# Substitutions in a minibinder designed against flavodoxin

The target was flavodoxin from Flavobacteriia.

Target sequence: MPRATIVYASWTGNSEEIAEYLAESFQKLNVDVRLSECQQIDAKDLLDADICVVSTYTFGSRGDLPDEIVGFYFDLEKVDLTGRVFGATGSGEEFYGYFCKSVDDFDKQFEKTGAVRGAEPLKIELNPSEEDEKRLDEFAKSLLDTWEGLKK

Starting binder sequence: MSRQKIRRLIKRSLRESKQLKYLEKFIPPEELEEAQKDKKKFHKALLKYGIGPQDVYMPVDEEELEEKTDKVYNQ

Predicted structure:
């Protein structure tokens, strides 16, 4: 049974809700899920997972990383995740010119680890709609399919 | 509707209620009323008053969540 770890940072609950939906989607796919708020987990703990996901929000007018996940972000490049699959997702607002920039930041940071991208960055405006839930289901399936492809 | 979906919606509602009670201390009533109309206005108001994630991240009481979820699911 593959294992997924989903790490989240959430401002008003949107990115947490996204992470919770993904956990449910993975469980339906028979993936064992660890769901953790970013301050309760270290980047090295991703070594225990086959599939690594971050659900983050973008804060402020400059598209900054959440303060609470900055340490995790910088520690991530120091971890060798070769043989694992990654995906980045999260919530933001299209109103500012930095829509979900932190999602792109994590997508690029994961590339430094040696892990394989299992899905394109998934950017959701505010809390997930029913259509966004379908996008999240596809995201989870893509991550699992990519990991299964590596097992050959 | 699945129990998991009901739980997520109830959790959202409980969190939003706690956030509004906290924000009444910092945001003028007229602006807070406007902020409640949609999530974009809500986030904009938080940014205007410099309210950060630590001020509004409201963990939900898991016992209350499970009780309310069970009541709705079992109706």
């Amino acid at each position: 049974m593959p294992r997924a770890t989903i790490v989240y940072a959430s401002w008003t609950g949107n990115s947490e809700e996204i992470a919770e939906y993904l956990a449910e989607s993975f469980q339906k796919l028979n993936v064992d899920v660890r769901l953790s708020e970013c301050q309760q987990i270290d980047a090295k703990d991703l070594l225990d997972a086959d599939i690594c996901v971050v659900s983050t929000y973008t804060f402020g007018s400059r598209g900054d990383l959440p303060d609470e996940i900055v340490g995790f972000y910088f520690d991530l490049e120091k971890v060798d995740l070769t043989g694992r699959v990654f995906g980045a997702t999260g919530s933001g607002e299209e109103f500012y010119g930095y829509f979900c920039k932190s999602v792109d930041d994590f997508d690029k940071q994961f590339e430094k680890t040696g892990a394989v991208r299992g899905a394109e960055p998934l950017k959701i405006e505010l809390n997930p709609s029913e259509e966004d839930e379908k996008r999240l289901d596809e995201f989870a399936k893509s991550l699992l399919d990519t990991w299964e492809g590596l097992k050959k | 509707m699945s129990r998991q979906k009901i739980r997520r919606l109830i959790k959202r509602s409980l969190r939003e209620s706690k956030q509004l009670k906290y924000l009444e201390k910092f945001i003028p009533p007229e602006e807070l009323e406007e902020a409640q109309k949609d999530k974009k206005k809500f986030h904009k108001a938080l940014l205007k008053y410099g309210i950060g994630p630590q001020d509004v991240y409201m963990p939900v009481d898991e016992e209350e969540l499970e009780e309310k979820t069970d009541k709705v699911y079992n109706q």

Every structure and effect on binding reported here was computed rather than measured.

1. Changing lysine 11 to histidine in binder helix 1 left predicted binding about as strong as that of the starting design, the initial baseline. Lys11 had formed salt bridges with target Glu16 and Glu20, whereas His11 hydrogen-bonded to Glu20. That bond and new packing of binder Tyr57 against target Glu16 may have compensated. The substitution was not retained.

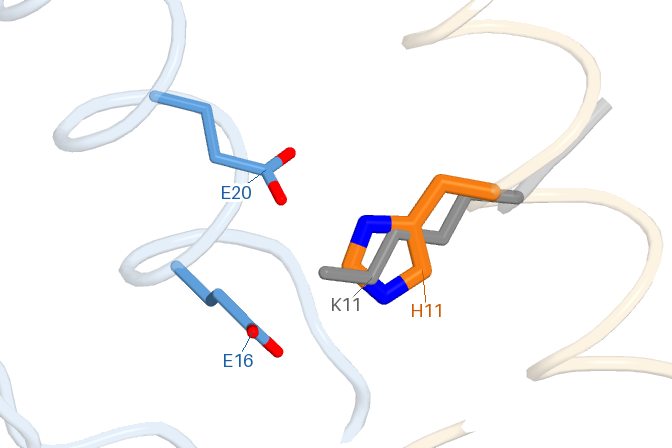
Lysine 11 (gray) to histidine (orange), with target Glu16 and Glu20 in blue. These views use one predicted model apiece and draw its polar contacts as dashes; the text goes by what most predictions agree on, which may be fewer bonds.

2. The predicted outcome of arginine 12 to methionine in helix 1, with leucine 46 to methionine in helix 3, was a large loss of binding. Arg12 had paired with target Glu17 and rested against Asn127, while Leu46 had contacted target Trp11. The variant could not be placed reliably on the target. Removing the charge pair was a plausible cause, but neither substitution was isolated.

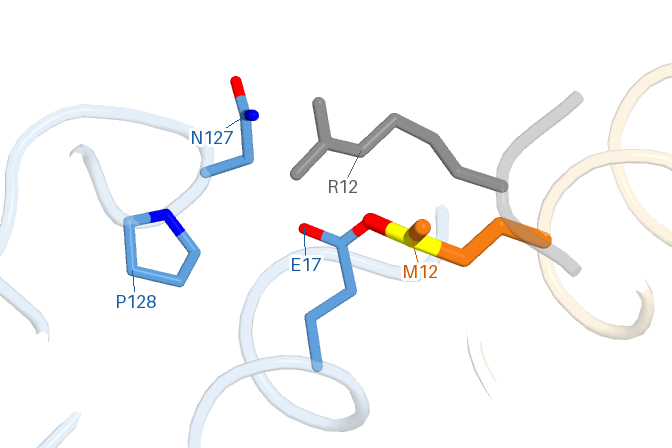
Arginine 12 to methionine, with target Glu17, Asn127 and Pro128.

3. Glutamine 4 to methionine and glutamine 19 to glutamate, both in helix 1, were predicted to leave the design binding less tightly. Gln4 had lain against target Glu24, and Gln19 had hydrogen-bonded to the backbone of target Thr12. The new binding mode was uncertain. Glutamate lacks glutamine's hydrogen-bond donor and may suit this acidic target poorly, although either substitution could have been responsible.

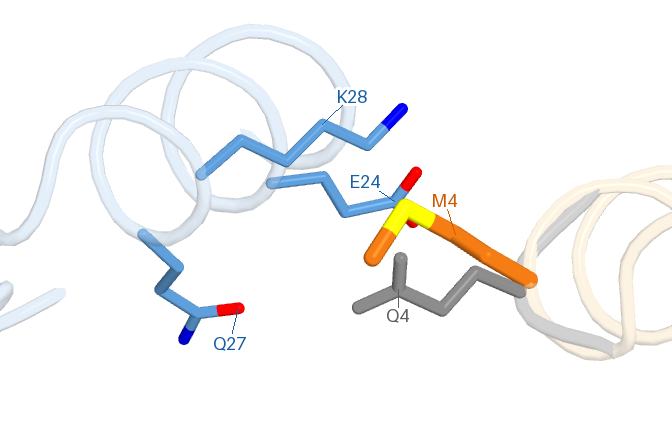
Glutamine 4 to methionine, overlaid on the baseline pose, with target Glu24, Gln27 and Lys28.

4. The variant combining arginine 12 to serine with lysine 44 to glutamate was a weaker binder in the prediction. No dependable complex emerged. Serine cannot reproduce the salt bridge from Arg12 to target Glu17, whereas Lys44, in helix 3, had only grazed target Phe95. Both substitutions made the binder more negative, possibly reducing its attraction to the target.

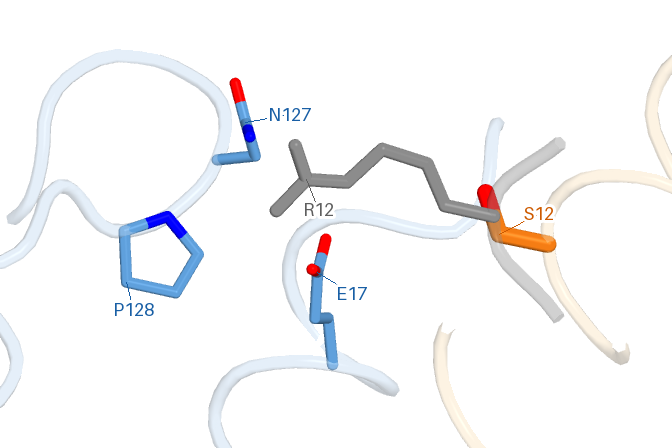
Arginine 12 to serine, with target Glu17, Asn127 and Pro128.

5. Lysine 40 to arginine in helix 3 was expected to leave the binder about as able to bind as the baseline. Arg40 preserved the salt bridge to target Glu125 but lost the lysine's packing against Glu125 and Leu126, suggesting that this packing contributed little. The baseline kept its lysine.

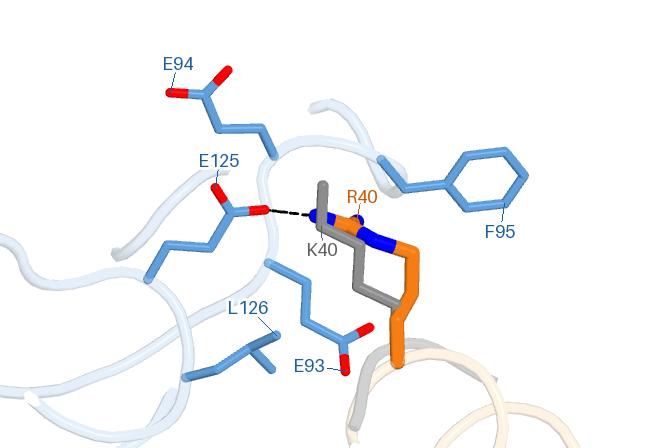
Lysine 40 to arginine, with target residues including Phe95, Glu125 and Leu126.

6. For the arginine 12 to glutamate variant, computed binding deteriorated sharply. The substitution put a negative charge where Arg12 had paired with target Glu17, and the binder no longer had a well-defined placement. Attraction had probably become repulsion. This single substitution showed that position 12 was sensitive on its own.

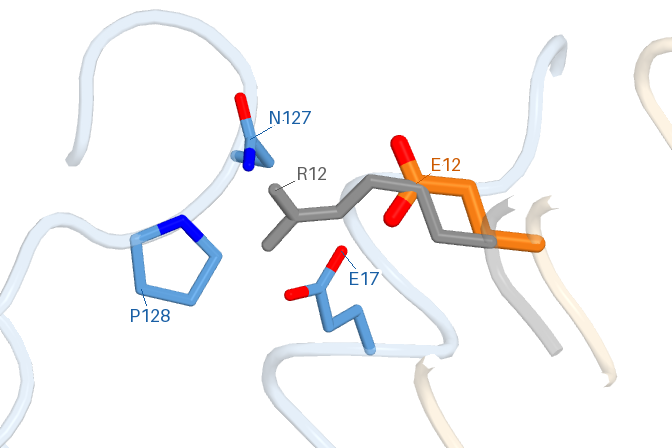
Arginine 12 to glutamate, with target Glu17, Asn127 and Pro128.

7. Tyrosine 57 to histidine, in a binder loop, rendered the design much less potent in modelled binding. The tyrosine had only brushed target Tyr8, Ser10, Trp11, Glu16 and Glu37, and the variant's contacts could not be assigned reliably. Such light contacts did not explain the size of the loss.

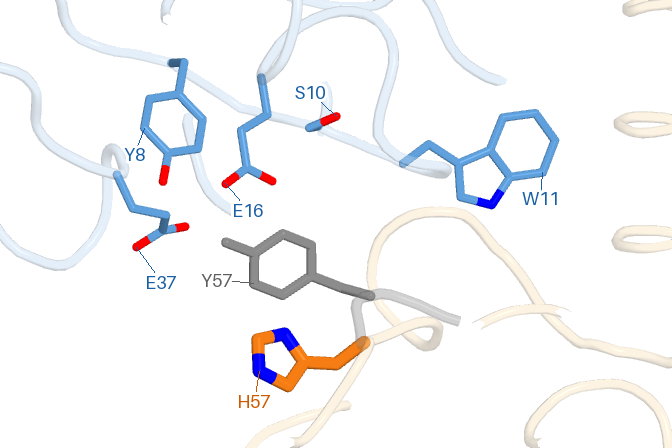
Tyrosine 57 to histidine, overlaid on the baseline pose, with target residues including Ser10, Trp11 and Glu16.

8. The computed outcome of arginine 8 to glutamate in helix 1 was a large loss of binding. Arg8 had lain against target Tyr21 and formed salt bridges with Glu24 and Glu133. A carboxylate facing those acids would probably be repelled, consistent with the lack of a convincing bound arrangement for this variant.

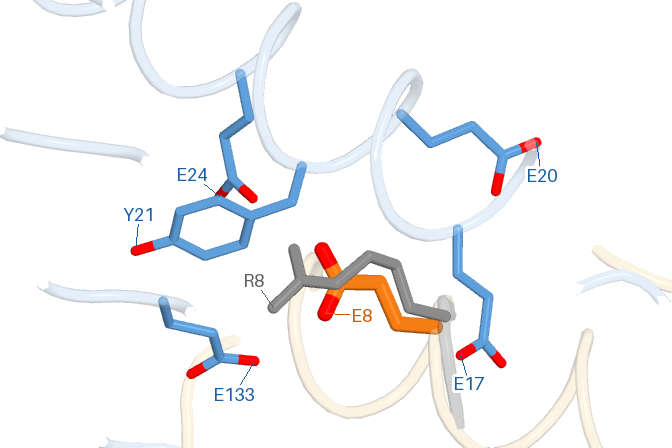
Arginine 8 to glutamate, with target residues including Tyr21, Glu24 and Glu133.

9. Glutamine 4 to proline in helix 1, with leucine 47 to arginine in helix 3, was predicted to leave the design binding more tightly. Pro4 maintained the contact with target Glu24. Leu47 had packed against target Trp11, Phe59 and Tyr96, whereas Arg47 met Phe95 and formed a salt bridge with Glu93. Elsewhere, binder Lys39 gained a hydrogen bond to target Asn14, and binder Gln19 lost its bond to Thr12. Arginine's long, charged side chain may suit this aromatic and acidic patch, but its contribution was not isolated. Both substitutions entered the baseline.

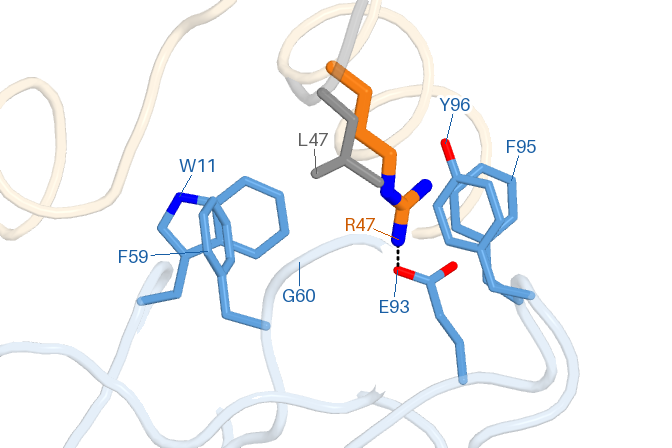
Leucine 47 to arginine, with target residues including Trp11, Glu93, Phe95 and Tyr96.

10. Relative to the new baseline, the variant carrying arginine 15 to tyrosine and proline 53 to tryptophan was a far weaker predicted binder. Arg15, in helix 1, had contacted target Gly13 and paired with Glu16. Pro53, in a loop, had sat against target aromatic residues including Trp11. The variant's orientation was unresolved, and lost charge, added bulk or an altered loop could each have contributed.

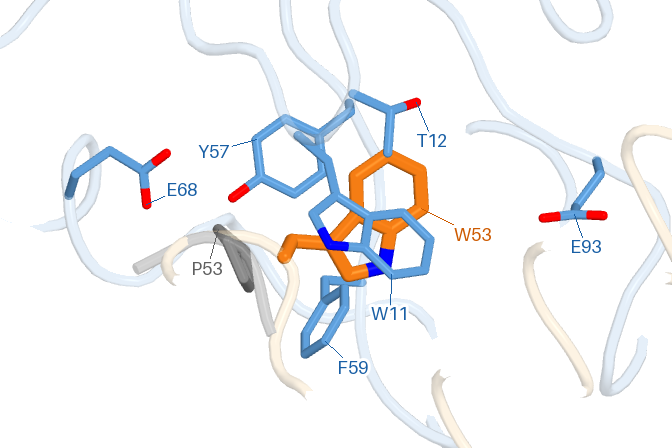
Proline 53 to tryptophan, overlaid on the baseline pose, with target residues including Trp11, Tyr57 and Phe59.

11. Glutamate 62 to lysine in helix 4 was expected to leave the binder far less able to bind. Glu62 had made no persistent target contact, and the variant yielded no trustworthy complex, so contacts offered no explanation. Added positive charge was evidently not favorable everywhere.

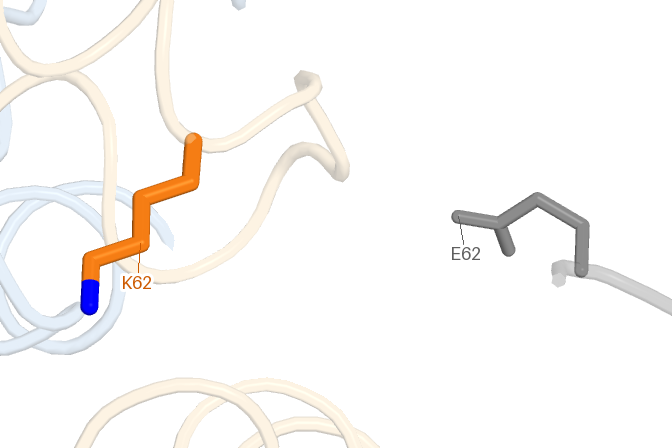
Glutamate 62 to lysine, overlaid on the baseline pose, with no target residue near enough to draw.

12. For the variant with arginine 8 to isoleucine and lysine 11 to arginine, predicted binding deteriorated greatly. Its position on the target was uncertain. Isoleucine could not replace the salt bridges from Arg8 to target Glu24 and Glu133, while Arg11 retained the charge that had paired with Glu16 and Glu20. Losing Arg8 was the likelier cause given variant 8, although the effects were not separated.

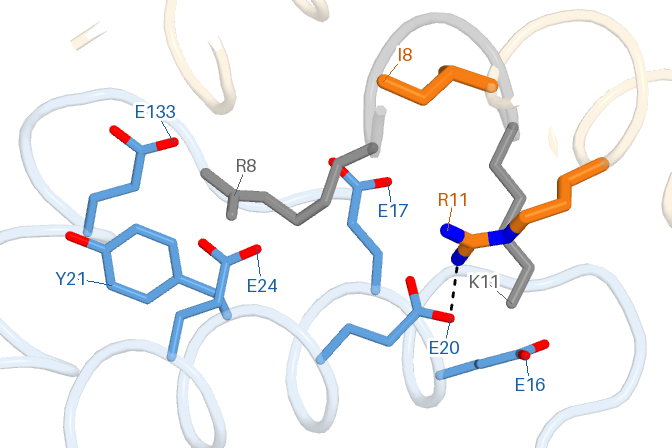
Lysine 11 to arginine and arginine 8 to isoleucine, with target residues including Glu16, Glu20, Glu24 and Glu133.

13. Lysine 44 to isoleucine in helix 3 rendered the design much more potent in modelled binding. Lys44 had made no steady target contact, whereas Ile44 packed against target Phe95. Binder Lys40 also reached that ring, and Gln19 regained its hydrogen bond to the target Thr12 backbone as Lys39 lost one there. The branched hydrophobic side chain probably covered Phe95 better than a flexible, charged lysine. This variant became the baseline.

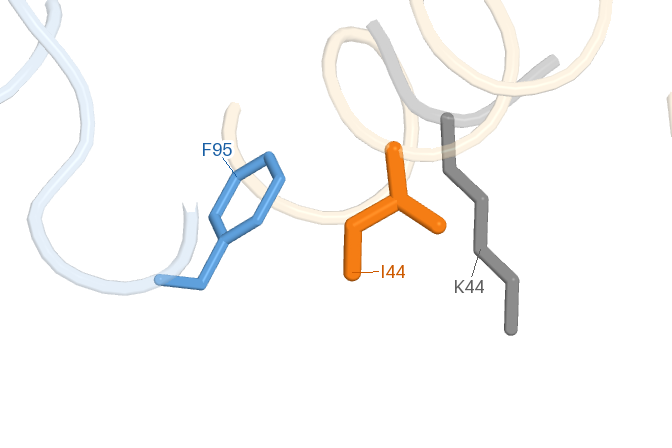
Lysine 44 to isoleucine, with target Phe95.

14. The predicted outcome of arginine 12 to glutamine was a large loss of binding. Gln12 scarcely reached target Glu17, and both the salt bridge and the packing against Asn127 disappeared. Binder Lys39 also lost its hydrogen bond to target Asn14. Together with the earlier replacements, this suggested that position 12 needed length and positive charge, not merely polarity.

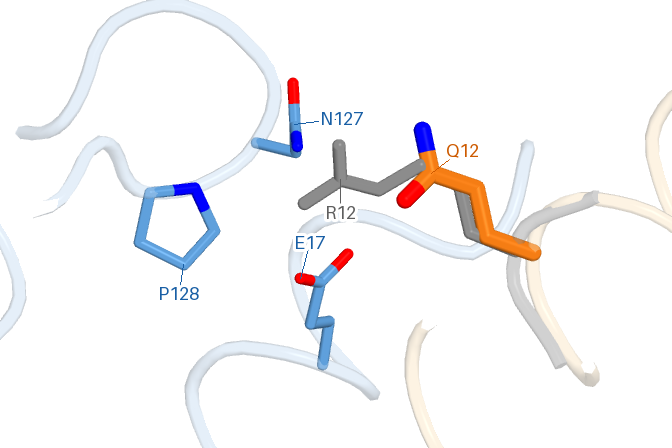
Arginine 12 to glutamine, with target Glu17, Asn127 and Pro128.

15. Isoleucine 27 to valine in a loop, with glutamine 36 to lysine in helix 2, was computed to leave the design binding far less tightly. Neither position contacted the target consistently, before or after. Binder Lys39 shifted from target Asn14 to Asn127, Lys40 exchanged target Phe95 for Glu125, and Gln19 lost its packing against target Thr12. The effect appeared indirect and could not be assigned to either substitution.

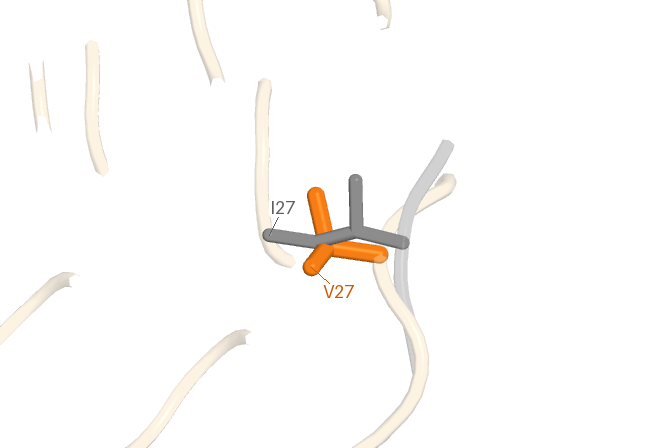
Isoleucine 27 to valine, with the baseline binder overlaid on the new pose and no target residue near enough to draw.

16. The variant pairing isoleucine 27 to valine with lysine 39 to asparagine was predicted to bind about as effectively as the baseline. Val27 again made no lasting contact. Asn39, in helix 3, kept the lysine's contacts with target Asn14 and Leu126 and added hydrogen bonds and packing with Asn127, without net benefit. Tolerance of valine here pointed tentatively to Lys36 as the liability in variant 15. Neither substitution was retained.

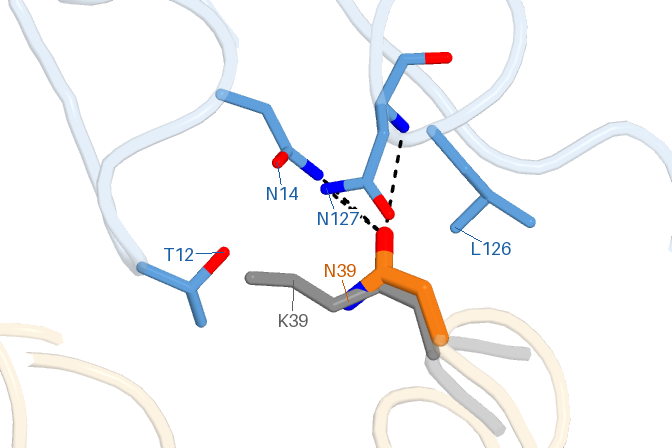
Lysine 39 to asparagine, with target Thr12, Asn14, Leu126 and Asn127.

17. For the arginine 15 to tyrosine variant, modelled binding deteriorated severely. Tyr15 only skimmed target Thr12 and Gly13, and the salt bridge to Glu16 was gone. Binder Lys5 and Gln19 also lost their bonds to target Glu133 and Thr12, respectively. An aromatic ring apparently could not replace the charge pair. This substitution might also have accounted for variant 10, leaving the effect of Trp53 unknown.

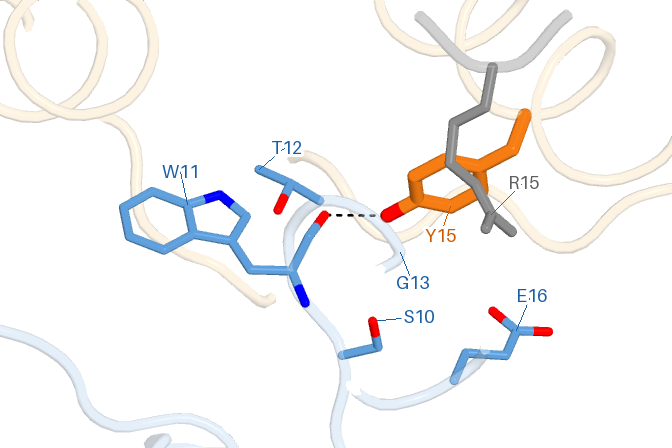
Arginine 15 to tyrosine, with target residues including Thr12, Gly13 and Glu16.

The best design was variant 13, which carried glutamine 4 to proline, lysine 44 to isoleucine and leucine 47 to arginine. Its interface was modelled with confidence, and its predicted binding was far better than that of the starting design.

Final binder sequence: MSRPKIRRLIKRSLRESKQLKYLEKFIPPEELEEAQKDKKKFHIALRKYGIGPQDVYMPVDEEELEEKTDKVYNQ

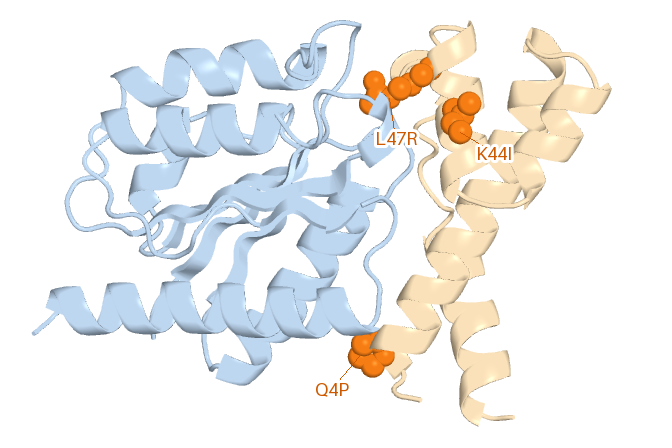
The final complex, with the target pale blue, the binder pale orange and the substituted side chains as orange spheres.

The predictions favored a positively charged face on binder helix 1, matched to target glutamates: Lys5 with Glu130 and Glu133, Arg8 with Glu24 and Glu133, Lys11 with Glu16 and Glu20, Arg12 with Glu17, and Arg15 with Glu16. Single substitutions supported keeping arginine at positions 8, 12 and 15, whereas position 11 tolerated histidine.

On helix 3, they favored hydrophobic Ile44 against target Phe95. Arg47, introduced only alongside Pro4, paired with target Glu93 and lay against Trp11, Phe95 and Tyr96 in the final model. Binder His43, Leu46 and the loop residue Pro53 also covered target Trp11, while binder Gln19, Phe42 and His43 engaged target Thr12. Position 40 accepted arginine, and position 39 accepted hydrogen-bonding asparagine alongside Val27.

The predictions disfavored removing or reversing the arginine charges of helix 1, replacing binder Tyr57 with histidine, and introducing lysine away from the interface, at position 62 or at position 36 together with Val27. Positive charge appeared most useful where it met a specific acidic partner.